# Substitutions in an antibody Fv directed at Gar1

The target was the H/ACA RNA-protein complex component Gar1 from Caldivirga.

Target sequence (residues cited without a prefix): MEVYVPLRRIGVILHVAKDGLMVARVNSSKADRLVGLVTMDYSMRRIGVIKDIIGPVNAPYALIKPIKGLNATDYVGKQAYVRDIDYDKVMRR

Starting Fv (heavy chain H: and light chain L:, each numbered sequentially): VH: QVQLVQSGAEVKKPGASVKVSCKASGYTFTDYPLNWMRQAPGQGLEWMGWIFPEDGETKYADKFQGRVTFTLDTSISTAYMELSRLRSDDTAVYYCARNDEDRPWLILYWGQGTLVTVSS VL: DVVMTQSPLSLPVTLGQPASISCRSSQSEPLKRFALYLHWYLQKPGQSPQLLIYKVKNRFSGVPDRFSGSGSGTDFTLKISRVEAEDVGVYYCMQIVNLSYTFGQGTKLEIK

The two are predicted to dock like this:
Amino acid sequence: MEVYVPLRRIGVILHVAKDGLMVARVNSSKADRLVGLVTMDYSMRRIGVIKDIIGPVNAPYALIKPIKGLNATDYVGKQAYVRDIDYDKVMRR
Amino acid sequence: QVQLVQSGAEVKKPGASVKVSCKASGYTFTDYPLNWMRQAPGQGLEWMGWIFPEDGETKYADKFQGRVTFTLDTSISTAYMELSRLRSDDTAVYYCARNDEDRPWLILYWGQGTLVTVSS
Amino acid sequence: DVVMTQSPLSLPVTLGQPASISCRSSQSEPLKRFALYLHWYLQKPGQSPQLLIYKVKNRFSGVPDRFSGSGSGTDFTLKISRVEAEDVGVYYCMQIVNLSYTFGQGTKLEIK
């Protein structure tokens, strides 16, 4: 069993697009730096990887590729997280 | 805008139980865990545990395991802490507190506290 | 299982003078990864606790810059560069390990 890894919230998963990507609203002025980060649920389970940031600069959205076998629709309305250390690392630049 | 409003003071006899309520407003109740702490007169803070309203998962501090129960009524955005088999050293101010939304491990918002007095 | 030990427990300070509060964690492996998740709270007289500093050194919004935190490993320090009357209260360090929360005993700061 993994030891708890401190998390950082990136935003709520709003829906699943036709291509199977989860779409999450992101509340960060530097959201583009999040591309490539592993995403997790509140229980620290890996749920996907951020592939792209889309939308207006003041209202960005993350496109999250689900991990193999994840039922992405179960995550609509849930918060998406990354590791706190990963967040700090990419935002420090 | 986040507010946690707790029930009023209680006086109990040894051996009884007490149930303290914590009504949340200003946020989506099911999105965040709630912690319970207590503080005996002239003493420091003690963490009692947390409950996550989304799924009802709880964690109790070892000292309170078996005597404390956290419950919820999500229809009125209210959490409850029940402490049983009360003793005089359970006299304390009891707090509920919610974690930060961005840093879910960081306790940030506190209720006003509820004095529970246990006396014969 | 983690014990947080604060020192001193009582801290009388003259207005305008510096103050320093120590916090030591009884960490063991694998708990060292959580060393940086140490926080400081102030409970002013008659009030609920309020967050001052999170993750050792980060001041929370609205906290004056006369408050600073430092430390690493098992030893952490809160400093107040110039104590003001509104700084009176009890200061707690708190560490988070596996979503378990442990407070220090508290340091009561008073104006002498």

All structures and outcomes described here were predicted by a model, and none was measured experimentally.

## Design 1

L:Pro30, a CDR-L1 residue with no consistent target contact, was changed to Arg. With this substitution, predicted affinity rose, and the variant became the incumbent. The arginine made no consistent contact either, and L:Lys57 came near the like-charged Arg92. The contacts did not explain the gain.

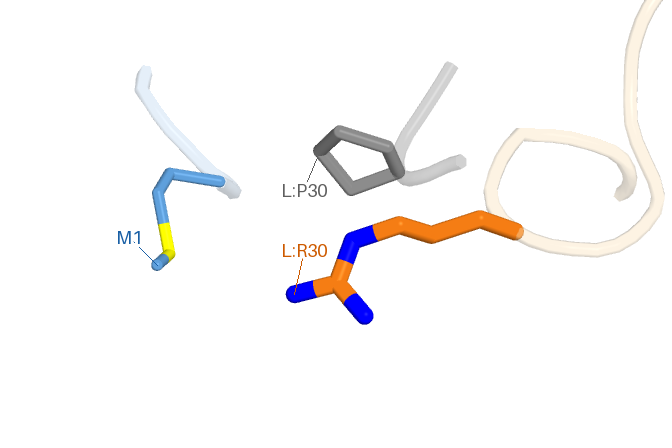
L:Pro30 to Arg with Met1, showing the old side chain in gray, the new one in orange and the target in blue. Here and below, any dashes link polar atoms that lie close in one sampled model; only those that persist from model to model count as bonds in the text.

## Design 2

H:Pro33 to Ile was combined with H:Arg103 to Asn. The proline had rested against Tyr42, and the arginine against Arg8 despite their shared charge. By the model's reckoning, the variant bound far more weakly than the incumbent. It could not be reliably placed on the target, and neither substitution could be singled out as the cause.

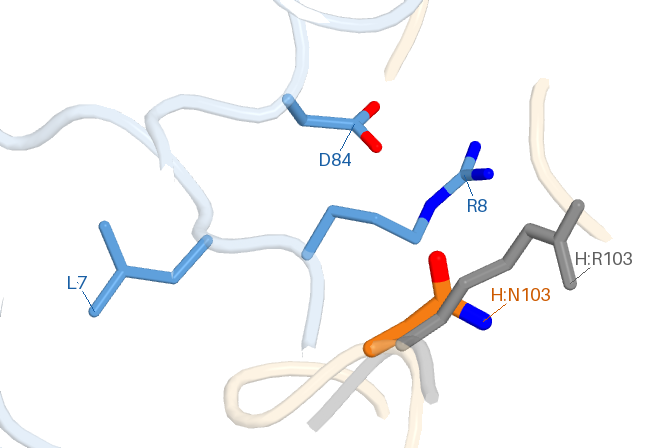
H:Arg103 to Asn, with Leu7, Arg8 and Asp84.

## Design 3

H:Pro104 to Val altered a CDR-H3 residue nestled among Leu7, Tyr42 and Tyr81. The predicted outcome for target engagement was a loss. Valine still touched Leu7 and Tyr81 but no longer Tyr42. Proline's ring restricts the backbone and may have held the loop in a shape suited to this surface.

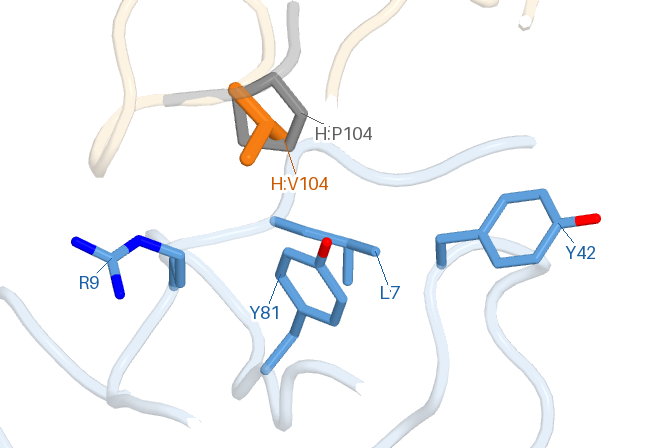
H:Pro104 to Val, with Leu7, Arg9, Tyr42 and Tyr81.

## Design 4

H:Asp55 to Asn in CDR-H2 was paired with L:Arg33 to Ile in CDR-L1; neither original residue had consistently touched the target. Modelled affinity rose, and both substitutions were carried forward. H:Asn55 remained without a stable contact, while L:Ile33 grazed Val3. Elsewhere, H:Trp105 settled against Leu7 and L:Lys57 moved away from Arg92. A nonpolar side chain may have suited Val3, but the two contributions were not separated.

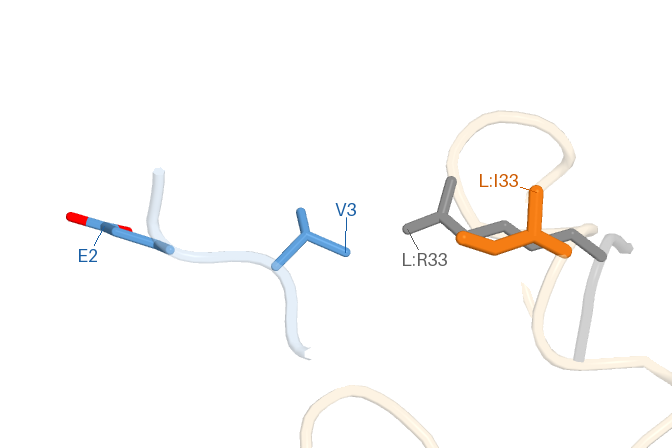
L:Arg33 to Ile, with Glu2 and Val3.

## Design 5

L:Lys55 to Glu reversed the charge of a CDR-L2 residue that had formed salt bridges with Asp84 and Asp88. The model judged this variant a much weaker binder than the incumbent. No dependable bound structure emerged, but a carboxylate facing this acidic helix would probably have replaced attraction with repulsion.

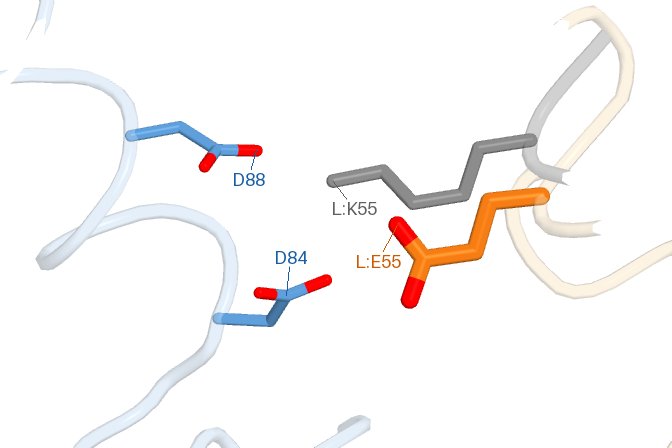
L:Lys55 to Glu, with Asp84 and Asp88.

## Design 6

H:Phe52 to Ile and L:Leu99 to Phe changed residues that had lain against Tyr42 and Tyr4, respectively. The computed result was a loss of binding. Both contacts survived, and L:Phe99 also reached Met44. However, L:Phe34 lost its packing against Val3, and L:Asn98 its hydrogen bond to the Tyr4 backbone. The bulkier L:Phe99 may have displaced its neighbours, although removing the H:Phe52 ring could also have mattered.

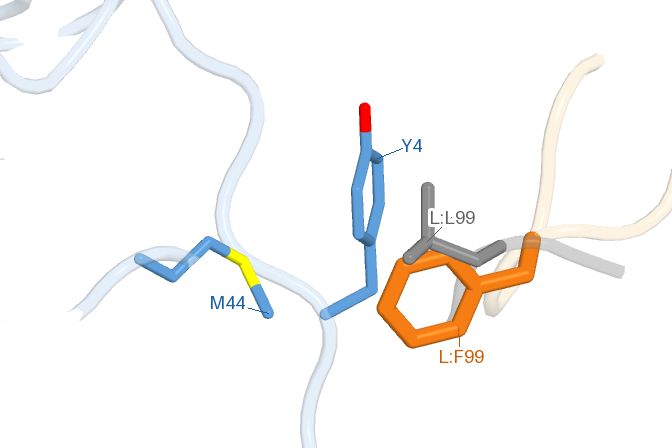
L:Leu99 to Phe, with Tyr4 and Met44.

## Design 7

H:Arg103 to Gly removed the side chain lying alongside Arg8. With the binder so modified, predicted affinity fell. Glycine only brushed Leu7, the salt bridge from H:Glu101 to Arg9 disappeared, and H:Pro104 shifted from Leu7 and Tyr42 toward Pro6. Lost packing and a looser loop probably outweighed any relief of charge repulsion.

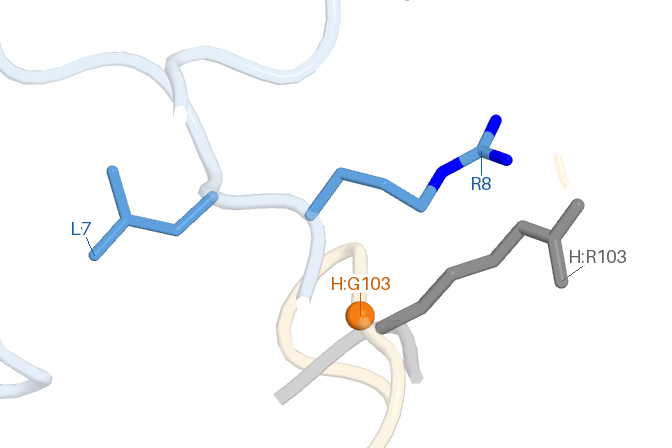
H:Arg103 to Gly, with Leu7 and Arg8.

## Design 8

H:Glu54 to Tyr replaced the CDR-H2 residue that had formed a salt bridge with Lys78. Predicted engagement was essentially unchanged, and the incumbent was retained. Tyrosine hydrogen-bonded to Lys78 and lay against it, apparently compensating for the lost ion pair.

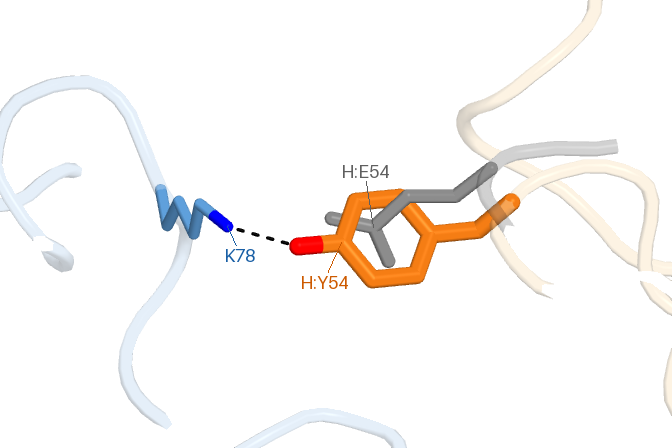
H:Glu54 to Tyr, with Lys78.

## Design 9

H:Pro104 to Val was repeated in the newer incumbent, where proline touched Leu7, Tyr42 and Tyr81 and its backbone hydrogen-bonded to Tyr42. Computed affinity fell again. Valine kept the packing but not the hydrogen bond. Although H:Asp31 gained a hydrogen bond to Gln79, the salt bridges from H:Glu54 to Lys78 and H:Glu101 to Arg9 were lost. This suggested that proline mattered more for loop shape than for any single contact.

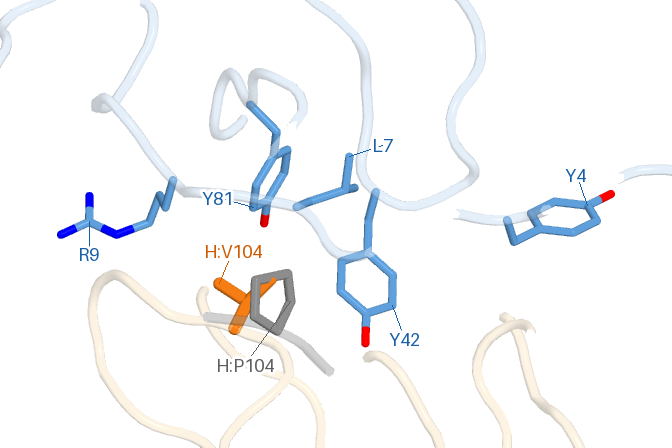
H:Pro104 to Val, with Tyr4, Leu7, Arg9, Tyr42 and Tyr81.

## Design 10

H:Asp102 to Ser changed a CDR-H3 residue that had held Arg9 through both a salt bridge and a hydrogen bond between backbones. The variant was predicted to bind more weakly than the incumbent. Serine preserved the backbone pairing but replaced the salt bridge with a hydrogen bond, and H:Glu54 lost its bridge to Lys78. A neutral hydroxyl was probably a poorer partner for arginine than a carboxylate.

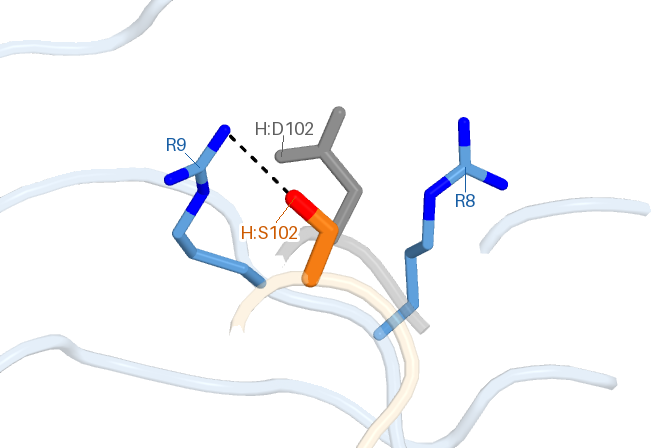
H:Asp102 to Ser, with Arg8 and Arg9.

## Design 11

L:Tyr37 to Phe removed the hydroxyl from a CDR-L1 residue that had pressed against Pro6 and Asp84 and hydrogen-bonded to the latter. The outcome for modelled engagement was a large loss. Phenylalanine merely skimmed Pro6 and lost Asp84 altogether. The hydroxyl therefore appeared both to bind the carboxylate and to seat the ring.

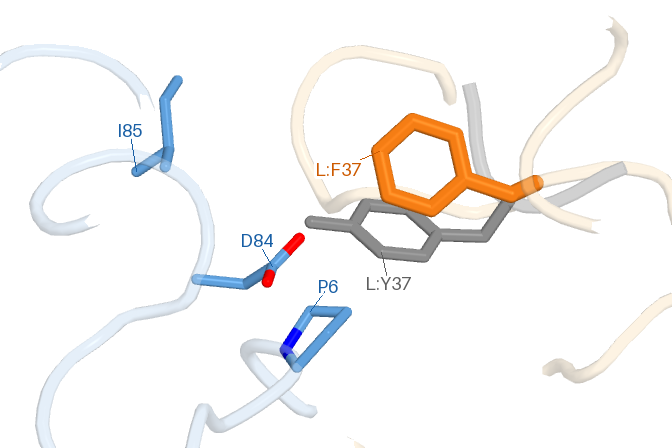
L:Tyr37 to Phe, with Pro6, Asp84 and Ile85.

## Design 12

L:Phe34 to Gln replaced a CDR-L1 ring that had covered Val3, Tyr4 and Pro6. The predicted effect on engagement was negligible, and the incumbent stood. Glutamine made only glancing contact with Val3 and Tyr4, suggesting that the aromatic packing contributed less than its extent implied.

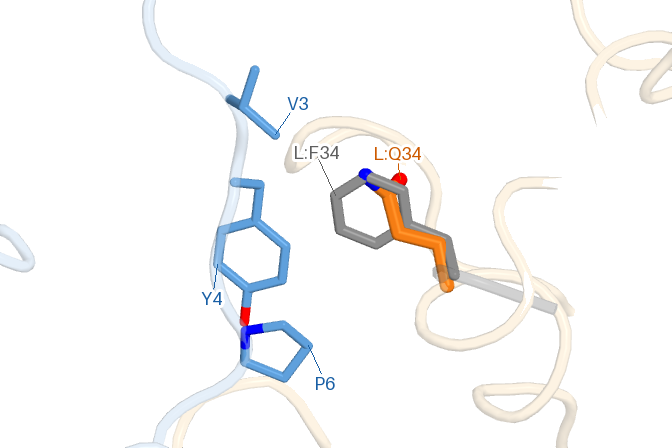
L:Phe34 to Gln, with Val3, Tyr4 and Pro6.

## Design 13

H:Glu101 to Lys was combined with L:Phe34 to Pro. The glutamate had formed a salt bridge with Arg9, and the phenylalanine had touched Val3, Tyr4 and Pro6. With both substitutions, expected affinity fell. Lysine lay against Gln79 and the like-charged Arg9, and its backbone hydrogen-bonded to Tyr81. Proline had no lasting contact, and L:Asn98 lost its bond to Tyr4. Charge repulsion, a distorted CDR-L1 or both could have been responsible.

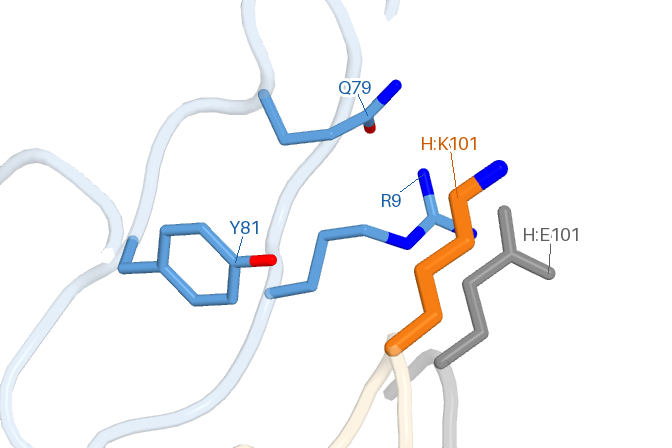
H:Glu101 to Lys, with Arg9, Gln79 and Tyr81.

## Design 14

L:Ile96 to Tyr enlarged a CDR-L3 residue that had made no consistent target contact. By the model's estimate, the variant bound more strongly than the incumbent, which it replaced. Tyrosine lightly touched Tyr4 and Pro6, while H:Trp105 lost its packing against Leu7. The ring may have filled spare space, although such light contacts only partly explained the gain.

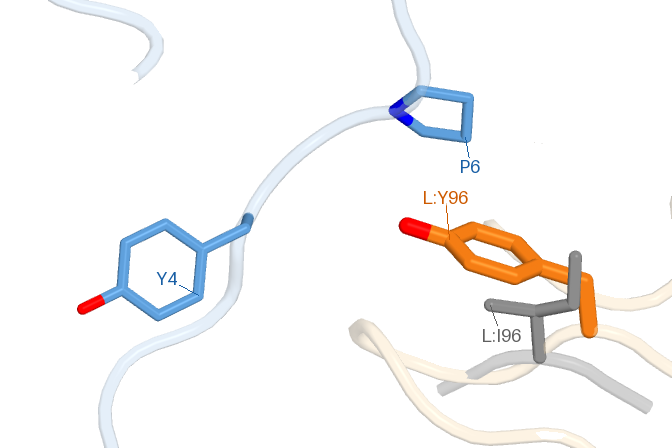
L:Ile96 to Tyr, with Tyr4 and Pro6.

## Design 15

H:Arg103 to Phe was paired with L:Tyr37 to Leu, altering the contacts with Arg8 and with Pro6 and Asp84, respectively. The predicted result was a severe loss of binding. Phenylalanine still met Arg8 and leucine still met Pro6, but both L:Leu37 and H:Trp105 lacked contact with Asp84, and L:Lys55 came near the like-charged Arg8. Given design 11, losing the tyrosine was a likely cause, though H:Phe103 was not tested alone.

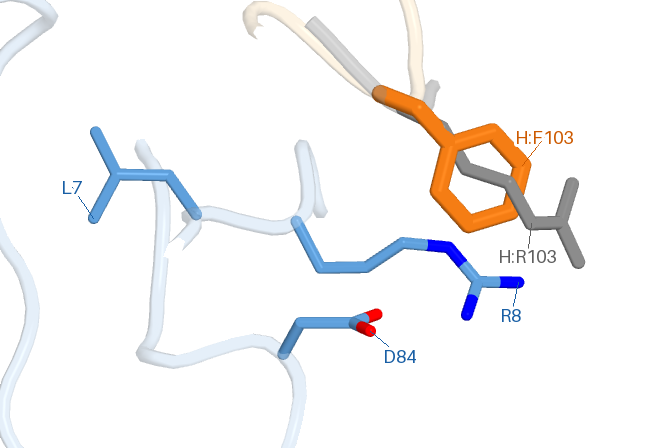
H:Arg103 to Phe, with Leu7, Arg8 and Asp84.

## Design 16

L:Tyr37 to Arg placed a positive charge where tyrosine had touched Pro6 and hydrogen-bonded to Asp84. With this substitution, predicted affinity fell sharply. The model found no reliable binding arrangement. Although arginine can pair with aspartate, its long, flexible side chain presumably could not reproduce the fit of the ring and hydroxyl.

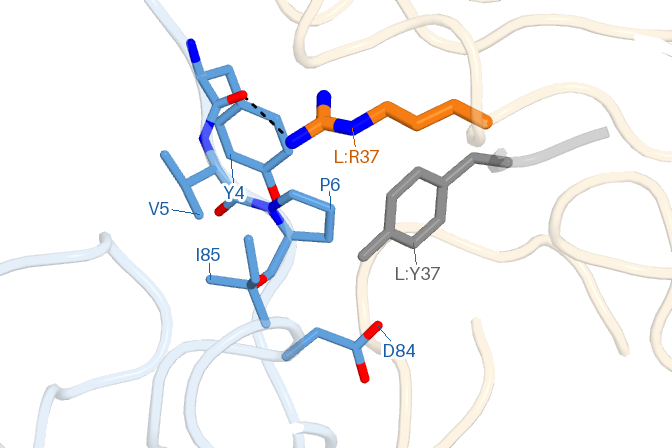
L:Tyr37 to Arg, with Tyr4, Val5, Pro6, Asp84 and Ile85.

## Final design and target preferences

Design 14 ranked highest and was predicted to bind far better than the starting Fv, with a confidently modelled interface. It carried H:Asp55 to Asn, L:Pro30 to Arg, L:Arg33 to Ile and L:Ile96 to Tyr.

Final sequence: VH: QVQLVQSGAEVKKPGASVKVSCKASGYTFTDYPLNWMRQAPGQGLEWMGWIFPENGETKYADKFQGRVTFTLDTSISTAYMELSRLRSDDTAVYYCARNDEDRPWLILYWGQGTLVTVSS VL: DVVMTQSPLSLPVTLGQPASISCRSSQSERLKIFALYLHWYLQKPGQSPQLLIYKVKNRFSGVPDRFSGSGSGTDFTLKISRVEAEDVGVYYCMQYVNLSYTFGQGTKLEIK

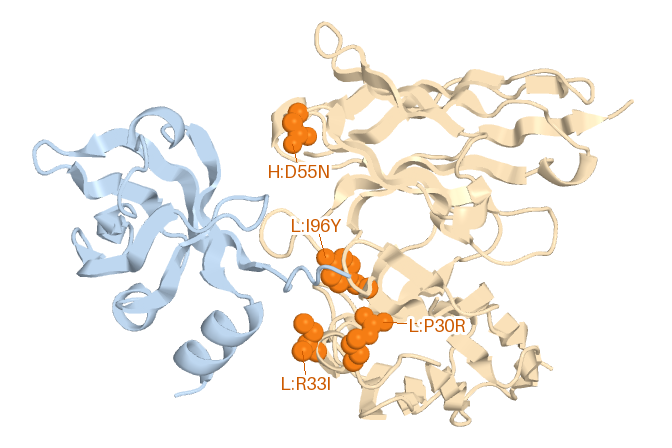
The final complex, with the target in pale blue, the binder in pale orange and side chains differing from the start as orange spheres.

The predictions favored tyrosine at L:37, spanning Pro6 and Asp84, and lysine at L:55, facing Asp84 and Asp88. In CDR-H3, they favored an acid at H:102, and probably H:101, opposite Arg9, a side chain at H:103 long enough to lie along Arg8, and proline at H:104. Nonpolar contacts from H:Pro33 and H:Phe52 to Tyr42, H:Trp105 to Pro6, and L:Leu99 to Tyr4 also lined the interface, but were not tested individually.

All retained substitutions lay at positions that had lacked consistent target contact, including tyrosine at L:96 beside Tyr4 and Pro6. H:54 tolerated tyrosine and L:34 tolerated glutamine. The predictions argued against replacing L:Tyr37, reversing the charge facing the acidic helix, weakening the pairing with Arg9, or loosening the CDR-H3 backbone.